The target is a fimbrial biogenesis chaperone from an unclassified Acinetobacter.

Target sequence: MKKIIAFLISSICYVSGTQAGVSVDPVQMYILNQGKQKSTTVTLESKDEAEKRIFEIKAFKWTQKDNGENVLEPDNSLIINPKNFILQPNGKQTVRVGFNRPIESVLNGQQEGTWRIMIDEIPQAVKESSVNFLMSFNLPLFVGKLTKITKHAKRHFWLNDVCTCHGLLPSHSA

Starting minibinder sequence: MTVRYYEVTFRDDDDPDDPDGFEFKMRISVSAKNATLEVDGNTVRVTVEDDGEEYVYEYRIELVD

Every structure and effect described here comes from computational prediction of the complex, not from measurement.

What does reversing a charge on the binder's second strand, Lys25→Glu, do?

Result: Predicted binding is weaker, so the starting design remains the baseline. Either residue pairs its backbone with target Ser136, but binder Tyr59 loses its contacts with target Arg53 and Met135, suggesting an indirect cost.

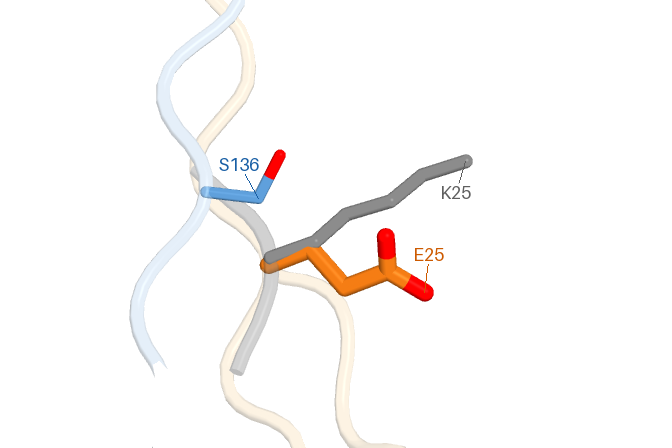
Lys25→Glu beside target Ser136, with the old side chain gray, the new one orange and the target blue. In every panel, a dashed line is a polar contact in that particular model; a bond that most other predictions lack is treated as absent in the text.

Does it matter if a binder loop gives up a rigid proline through Pro16→Ala?

Result: The mutation is predicted to be tolerated, with no advantage, and is not kept. Neither residue has a lasting contact with the target, which may explain the indifference.

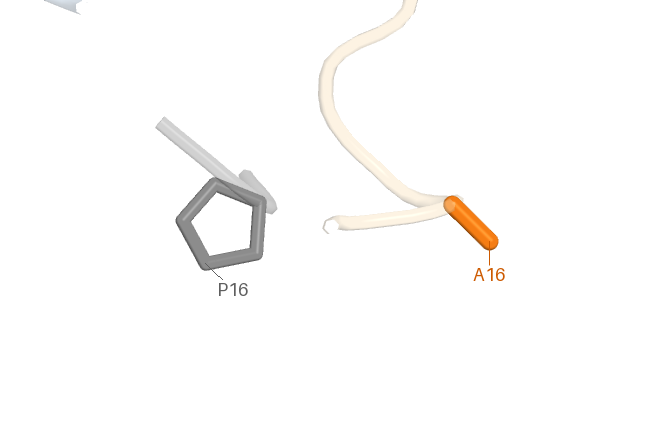
Pro16→Ala, with the old binder overlaid on the new pose and no target residue near enough to draw.

How does an aromatic ring fare on the binder's fourth strand, with Glu53→Tyr?

Result: The modelled interaction is about the same, and the baseline stands. Glutamate only grazes target His166, whereas tyrosine rests against target Ala6 and Gly167. Meanwhile, binder Ser31 loses its hydrogen bond to target Ser129.

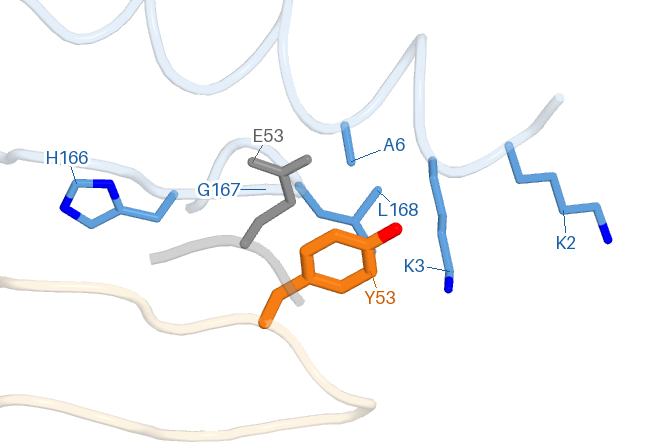
Glu53→Tyr among target residues including Ala6, His166 and Gly167.

What if the same strand trades a ring for a positive charge, Tyr59→Lys?

Result: The modelled interaction gets stronger, and Lys59 joins the baseline. Tyrosine hydrogen-bonds to target Arg53 and lies against several other residues. Lysine keeps the packing against target Phe133 and Asp161 and adds a salt bridge to the latter. That charge pairing plausibly outweighs the lost contacts and the nearby positive charge of Arg53.

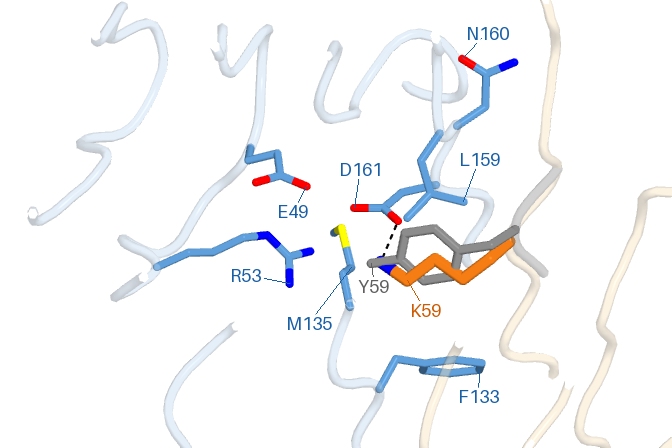
Tyr59→Lys with target Arg53, Phe133, Asp161 and their neighbors.

What follows from combining Phe10→Gln on the first strand with Glu58→Met on the fourth?

Result: The pair is computed to be unfavorable and is dropped. Met58 keeps glutamate's contacts with target Val162 and adds a backbone bond to Cys163, but binder Tyr57 leaves target Val131 and Phe133. Binder position 10 has no consistent target contact, though losing its ring could disturb the fold. Neither mutation can be singled out.

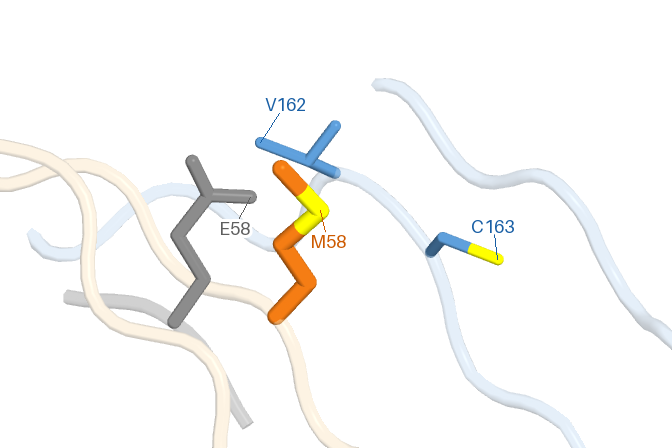
Glu58→Met beside target Val162 and Cys163.

Suppose binder position 59 becomes aromatic again, through Lys59→Phe?

Result: Predicted binding weakens, and lysine stays. Phenylalanine still touches target Phe133 but cannot form the salt bridge with target Asp161, which may matter in this baseline. Binder Val64 also loses a backbone hydrogen bond to target His156.

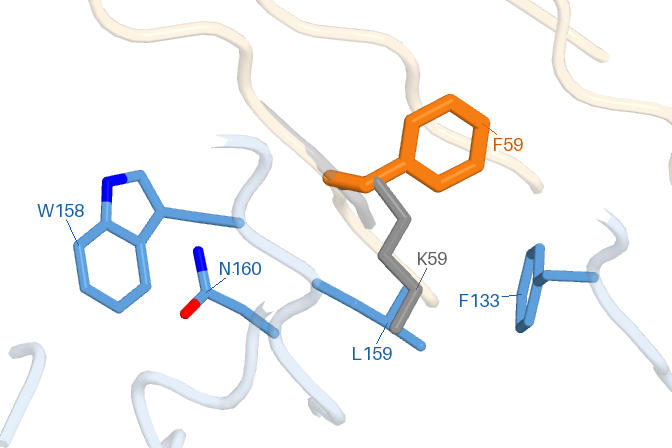
Lys59→Phe, overlaid near target Phe133, Trp158, Leu159 and Asn160.

What happens when three polar residues turn hydrophobic: Asp20→Leu in a loop, Ser31→Ile on the second strand and Asp50→Leu on the third?

Result: Predicted binding is stronger, and all three are carried forward. Leu20 settles against target Trp62, replacing aspartate's contacts with target Gln28 and Phe142. Ile31 retains the backbone pairing with target Ser130 and adds packing against Ser129, which binder Leu50 just brushes. Leucine suits a tryptophan's nonpolar face, but the gain belongs to the set.

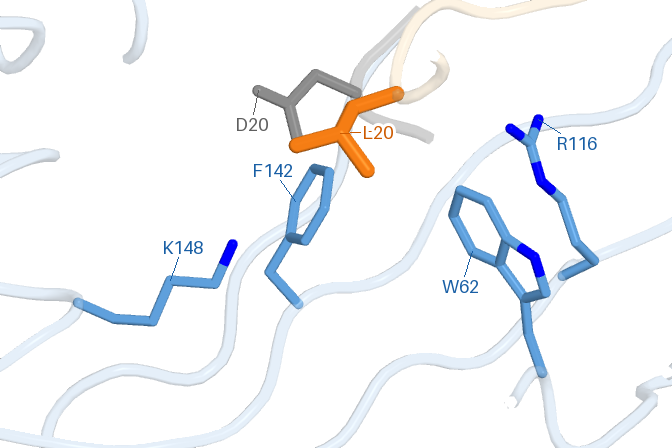
Asp20→Leu, overlaid near target Trp62, Arg116, Phe142 and Lys148.

How does the binder respond to Arg27→Gln and Ala32→Lys on the second strand, plus Leu63→Ile on the fourth?

Result: The modelled interaction gets weaker, so none is kept. Lys32 gains contact with target Glu128 and Ser129, and Ile63 with target Phe157. The shorter Gln27 keeps its backbone pairing but lacks arginine's hydrogen bond to target Glu121 and its packing against Leu134. Those losses may outweigh the additions.

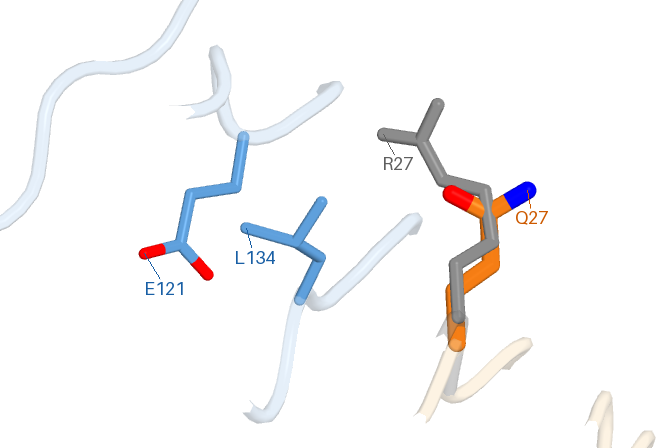
Arg27→Gln with target Glu121 and Leu134.

What about changing two neighbors on the second strand, Glu23→Pro and Phe24→Met?

Result: The pair is predicted to be severely damaging and is discarded. Pro23 retains a backbone bond with target Asn138, while Met24 keeps phenylalanine's contacts with target Met135 and Phe137 and adds Phe157. Binder Gly21 loses its bond to target Arg116. Proline lacks a backbone NH and generally fits strands poorly, but this mutant cannot separate the two mutations.

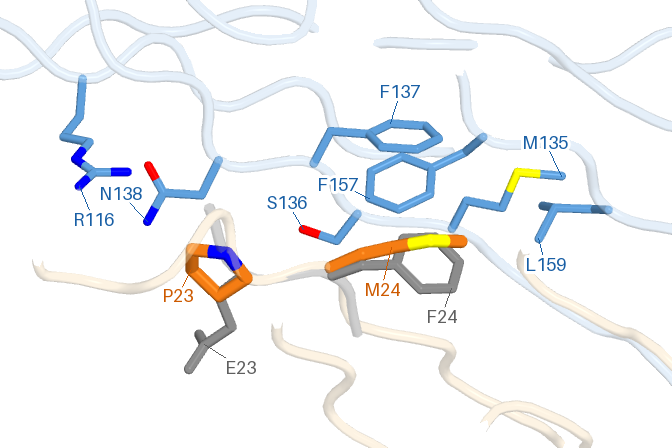
Glu23→Pro and Phe24→Met, overlaid near target Arg116, Met135, Phe137 and Asn138.

How do Val3→Thr on the first strand and Met26→Leu and Ile31→Val on the second add up?

Result: Together they are computed to be unfavorable, leaving the baseline unchanged. Leu26 stays against target Phe133 and reaches Leu159, while Val31 adds target Glu128 to isoleucine's contacts. Binder position 3 remains off the interface, and binder Phe22 loses target Leu139. The contacts give no clear cause.

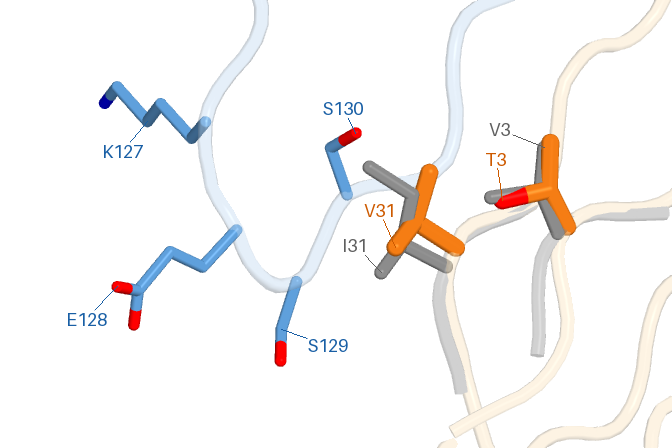
Ile31→Val and Val3→Thr in overlay, with target Lys127 through Ser130.

What does trimming one second-strand side chain, Glu23→Ala, do alone?

Result: Predicted binding is far weaker, and glutamate stays. The backbone bond to target Asn138 survives, so the contacts do not explain the drop. Both alanine here and proline earlier accompany large losses, suggesting that glutamate itself matters and that proline's geometry is not the whole story.

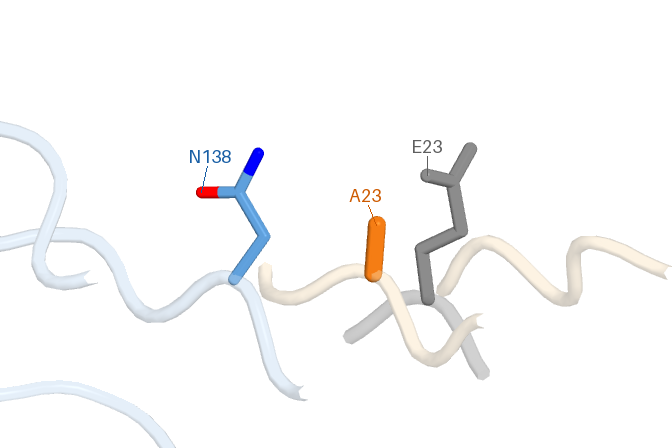
Glu23→Ala beside target Asn138.

Does removing a loop charge with Asp12→Asn make a difference?

Result: The computed effect is neutral, and aspartate is retained. Neither side chain holds a stable contact with the target in this comparison.

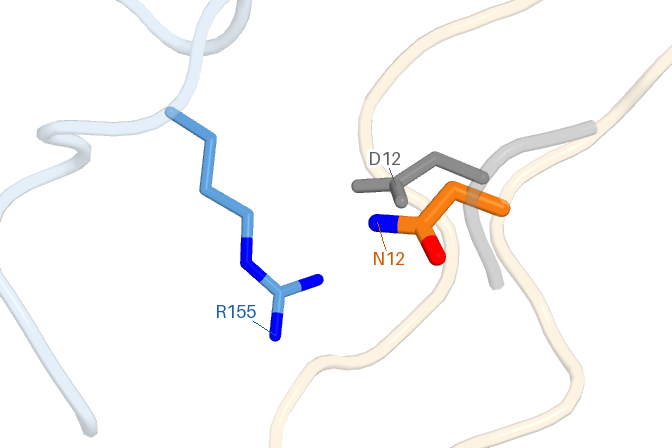
Asp12→Asn, overlaid near target Arg155.

What comes of pairing Val3→Ile with the reversion Ile31→Ser?

Result: The modelled interaction weakens, and both are set aside. Serine hydrogen-bonds to the backbone of target Ser130 but gives up isoleucine's packing against Ser129. Binder position 3 again has no regular partner. Both mutants that replace Ile31 fare worse, hinting at a preference for isoleucine, although both also alter Val3.

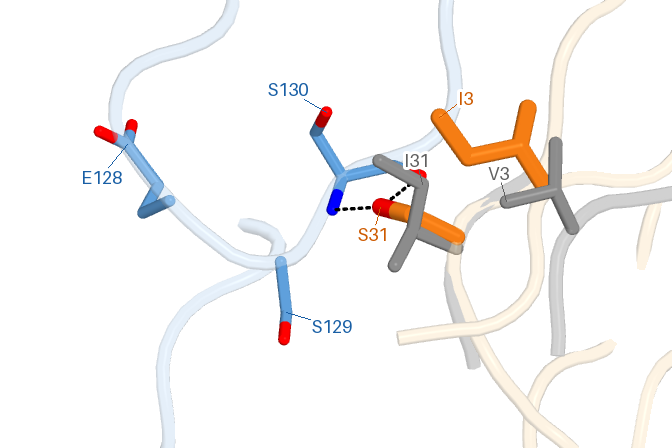
Ile31→Ser and Val3→Ile in overlay, with target Glu128, Ser129 and Ser130.

What if two side chains shrink, with Leu20→Ser in the loop and Phe24→Leu on the second strand?

Result: Predicted binding is little changed, and the baseline holds. Ser20 touches target Phe142 instead of Trp62, while Leu24 still covers target Met135 and Phe137. The binder shifts its position and its Met26 loses target Phe133, so the tolerance may depend on that rearrangement.

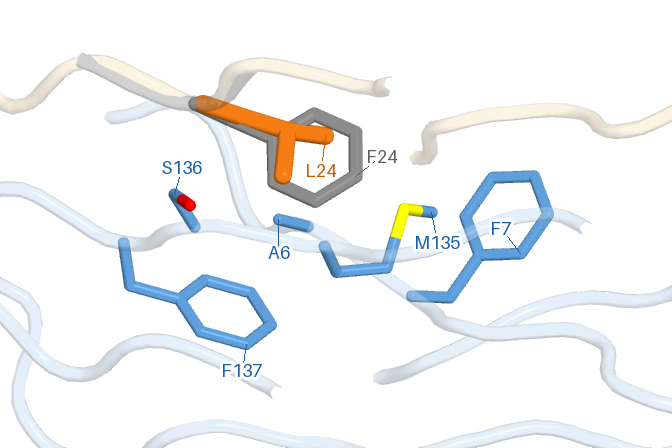
Phe24→Leu, overlaid near target Ala6, Phe7, Met135 and Phe137.

What is the effect of redistributing bulk along the fourth strand with Ile61→Ala and Leu63→Phe?

Result: The pair is predicted to be advantageous and enters the baseline. Neither old residue was in regular contact with the target in the preceding baseline. Now Ala61 touches target Phe157, and Phe63 lies against target Val27, Arg155 and Phe157. Binder Phe22 also gains target Val24. The small residue may make room for the ring to fill this largely hydrophobic patch, though neither is tested alone.

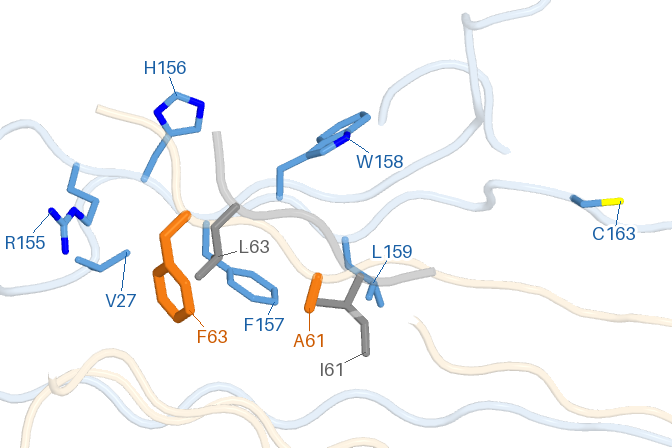
Ile61→Ala and Leu63→Phe with target Val27, Arg155, Phe157 and nearby residues.

How does neutralizing another loop acid, Asp17→Asn, turn out?

Result: The modelled interaction stays about level, and the mutation is not adopted. Neither residue engages the target consistently. Binder Asp14 loses its salt bridge to target Arg155, suggesting that this bridge is dispensable here.

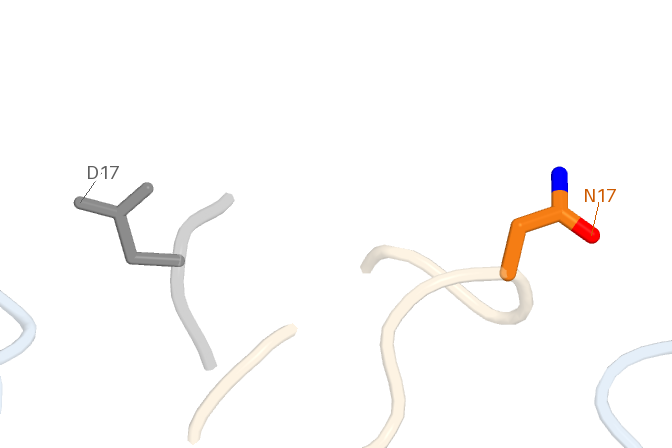
Asp17→Asn in overlay, with no target residue close enough to show.

What does Lys59→Phe do in the present baseline?

Result: This time it is predicted to be tolerated, though lysine is kept. Phenylalanine lies against target Phe133 and Asp161, giving up the salt bridge but also removing a positive charge near target Arg53. The same mutation was unfavorable earlier, so lysine's value appears to depend on the surrounding interface.

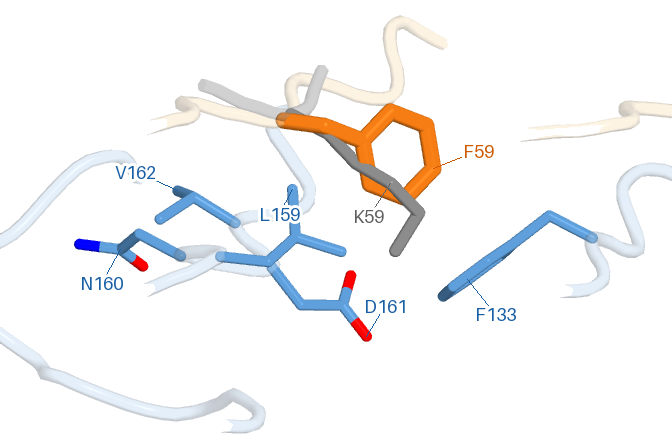
Lys59→Phe with target Phe133 and Leu159 through Val162.

And if Lys59→Phe comes with Ser29→Asn on the second strand?

Result: Predicted binding is weaker, and neither is retained. Asn29 preserves the backbone pairing with target Asn132, and Phe59 meets target Phe133, Leu159 and Asp161 without a salt bridge. Binder Glu53 loses its hold on target His166. Since Phe59 alone is tolerated, Asn29 or the combination seems responsible.

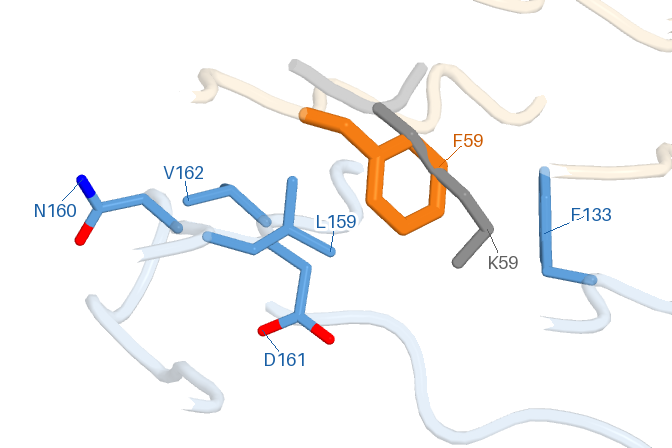
Lys59→Phe in the double mutant, near target Phe133, Leu159 and Asp161.

What happens when Ser29→Asn is paired with Phe24→Leu instead?

Result: This mutant is computed to be roughly neutral, and the baseline remains. Leucine reaches the same target residues as phenylalanine: Met135, Phe137, Phe157 and Leu159. Asn29 keeps its backbone bond. Binder Glu53 again loses target His166, so neither that loss nor Asn29 always brings a net cost.

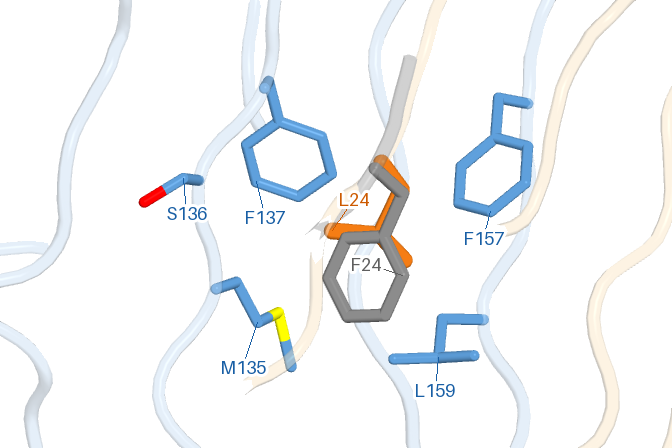
Phe24→Leu with target Met135, Phe137, Phe157 and Leu159.

The best design overall carries Asp20→Leu, Ser31→Ile, Asp50→Leu, Tyr59→Lys, Ile61→Ala and Leu63→Phe. Its predicted binding is far stronger than the starting design's, and its interface is modelled with confidence.

Final sequence: MTVRYYEVTFRDDDDPDDPLGFEFKMRISVIAKNATLEVDGNTVRVTVELDGEEYVYEKRAEFVD

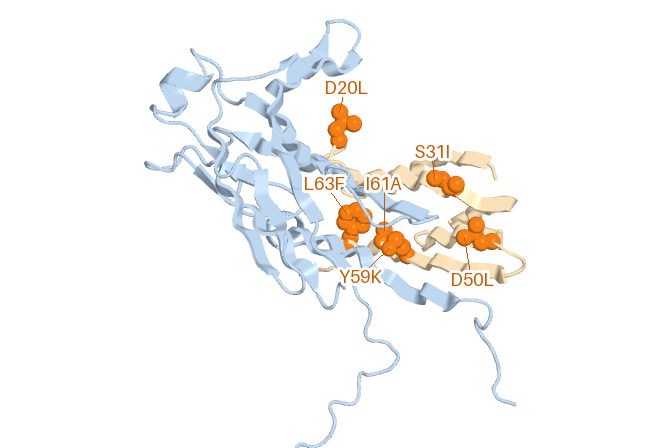
The whole final complex, with the target pale blue, the binder pale orange and side chains that differ from the start as orange spheres.

For this target, the predictions favor a binder that pairs two strands with the target's backbone. Binder positions 23 to 31 run along target Asn138 to Ser130, and binder positions 54 to 64 along target Gly167 to His156. Hydrophobic side chains accompany this pairing: binder Phe22, Phe24, Met26, Ile28 and Tyr57 cover a target surface that includes Phe133, Met135, Phe137 and Phe157. Leucine also appears acceptable at binder position 24.

On the binder, the predictions further favor a small residue at 61 together with an aromatic one at 63, and hydrophobic residues at 20, 31 and 50 as a group. Lysine suits position 59, opposite target Asp161, although phenylalanine matches it in the final setting.

Above all, they favor keeping binder Glu23, even though its contacts do not reveal why. They also argue against reversing the charge of binder Lys25 and, less certainly because other mutations came along, against shortening binder Arg27 or Ile31. Extra contacts alone are a poor guide, since several mutants gain them while predicted binding weakens.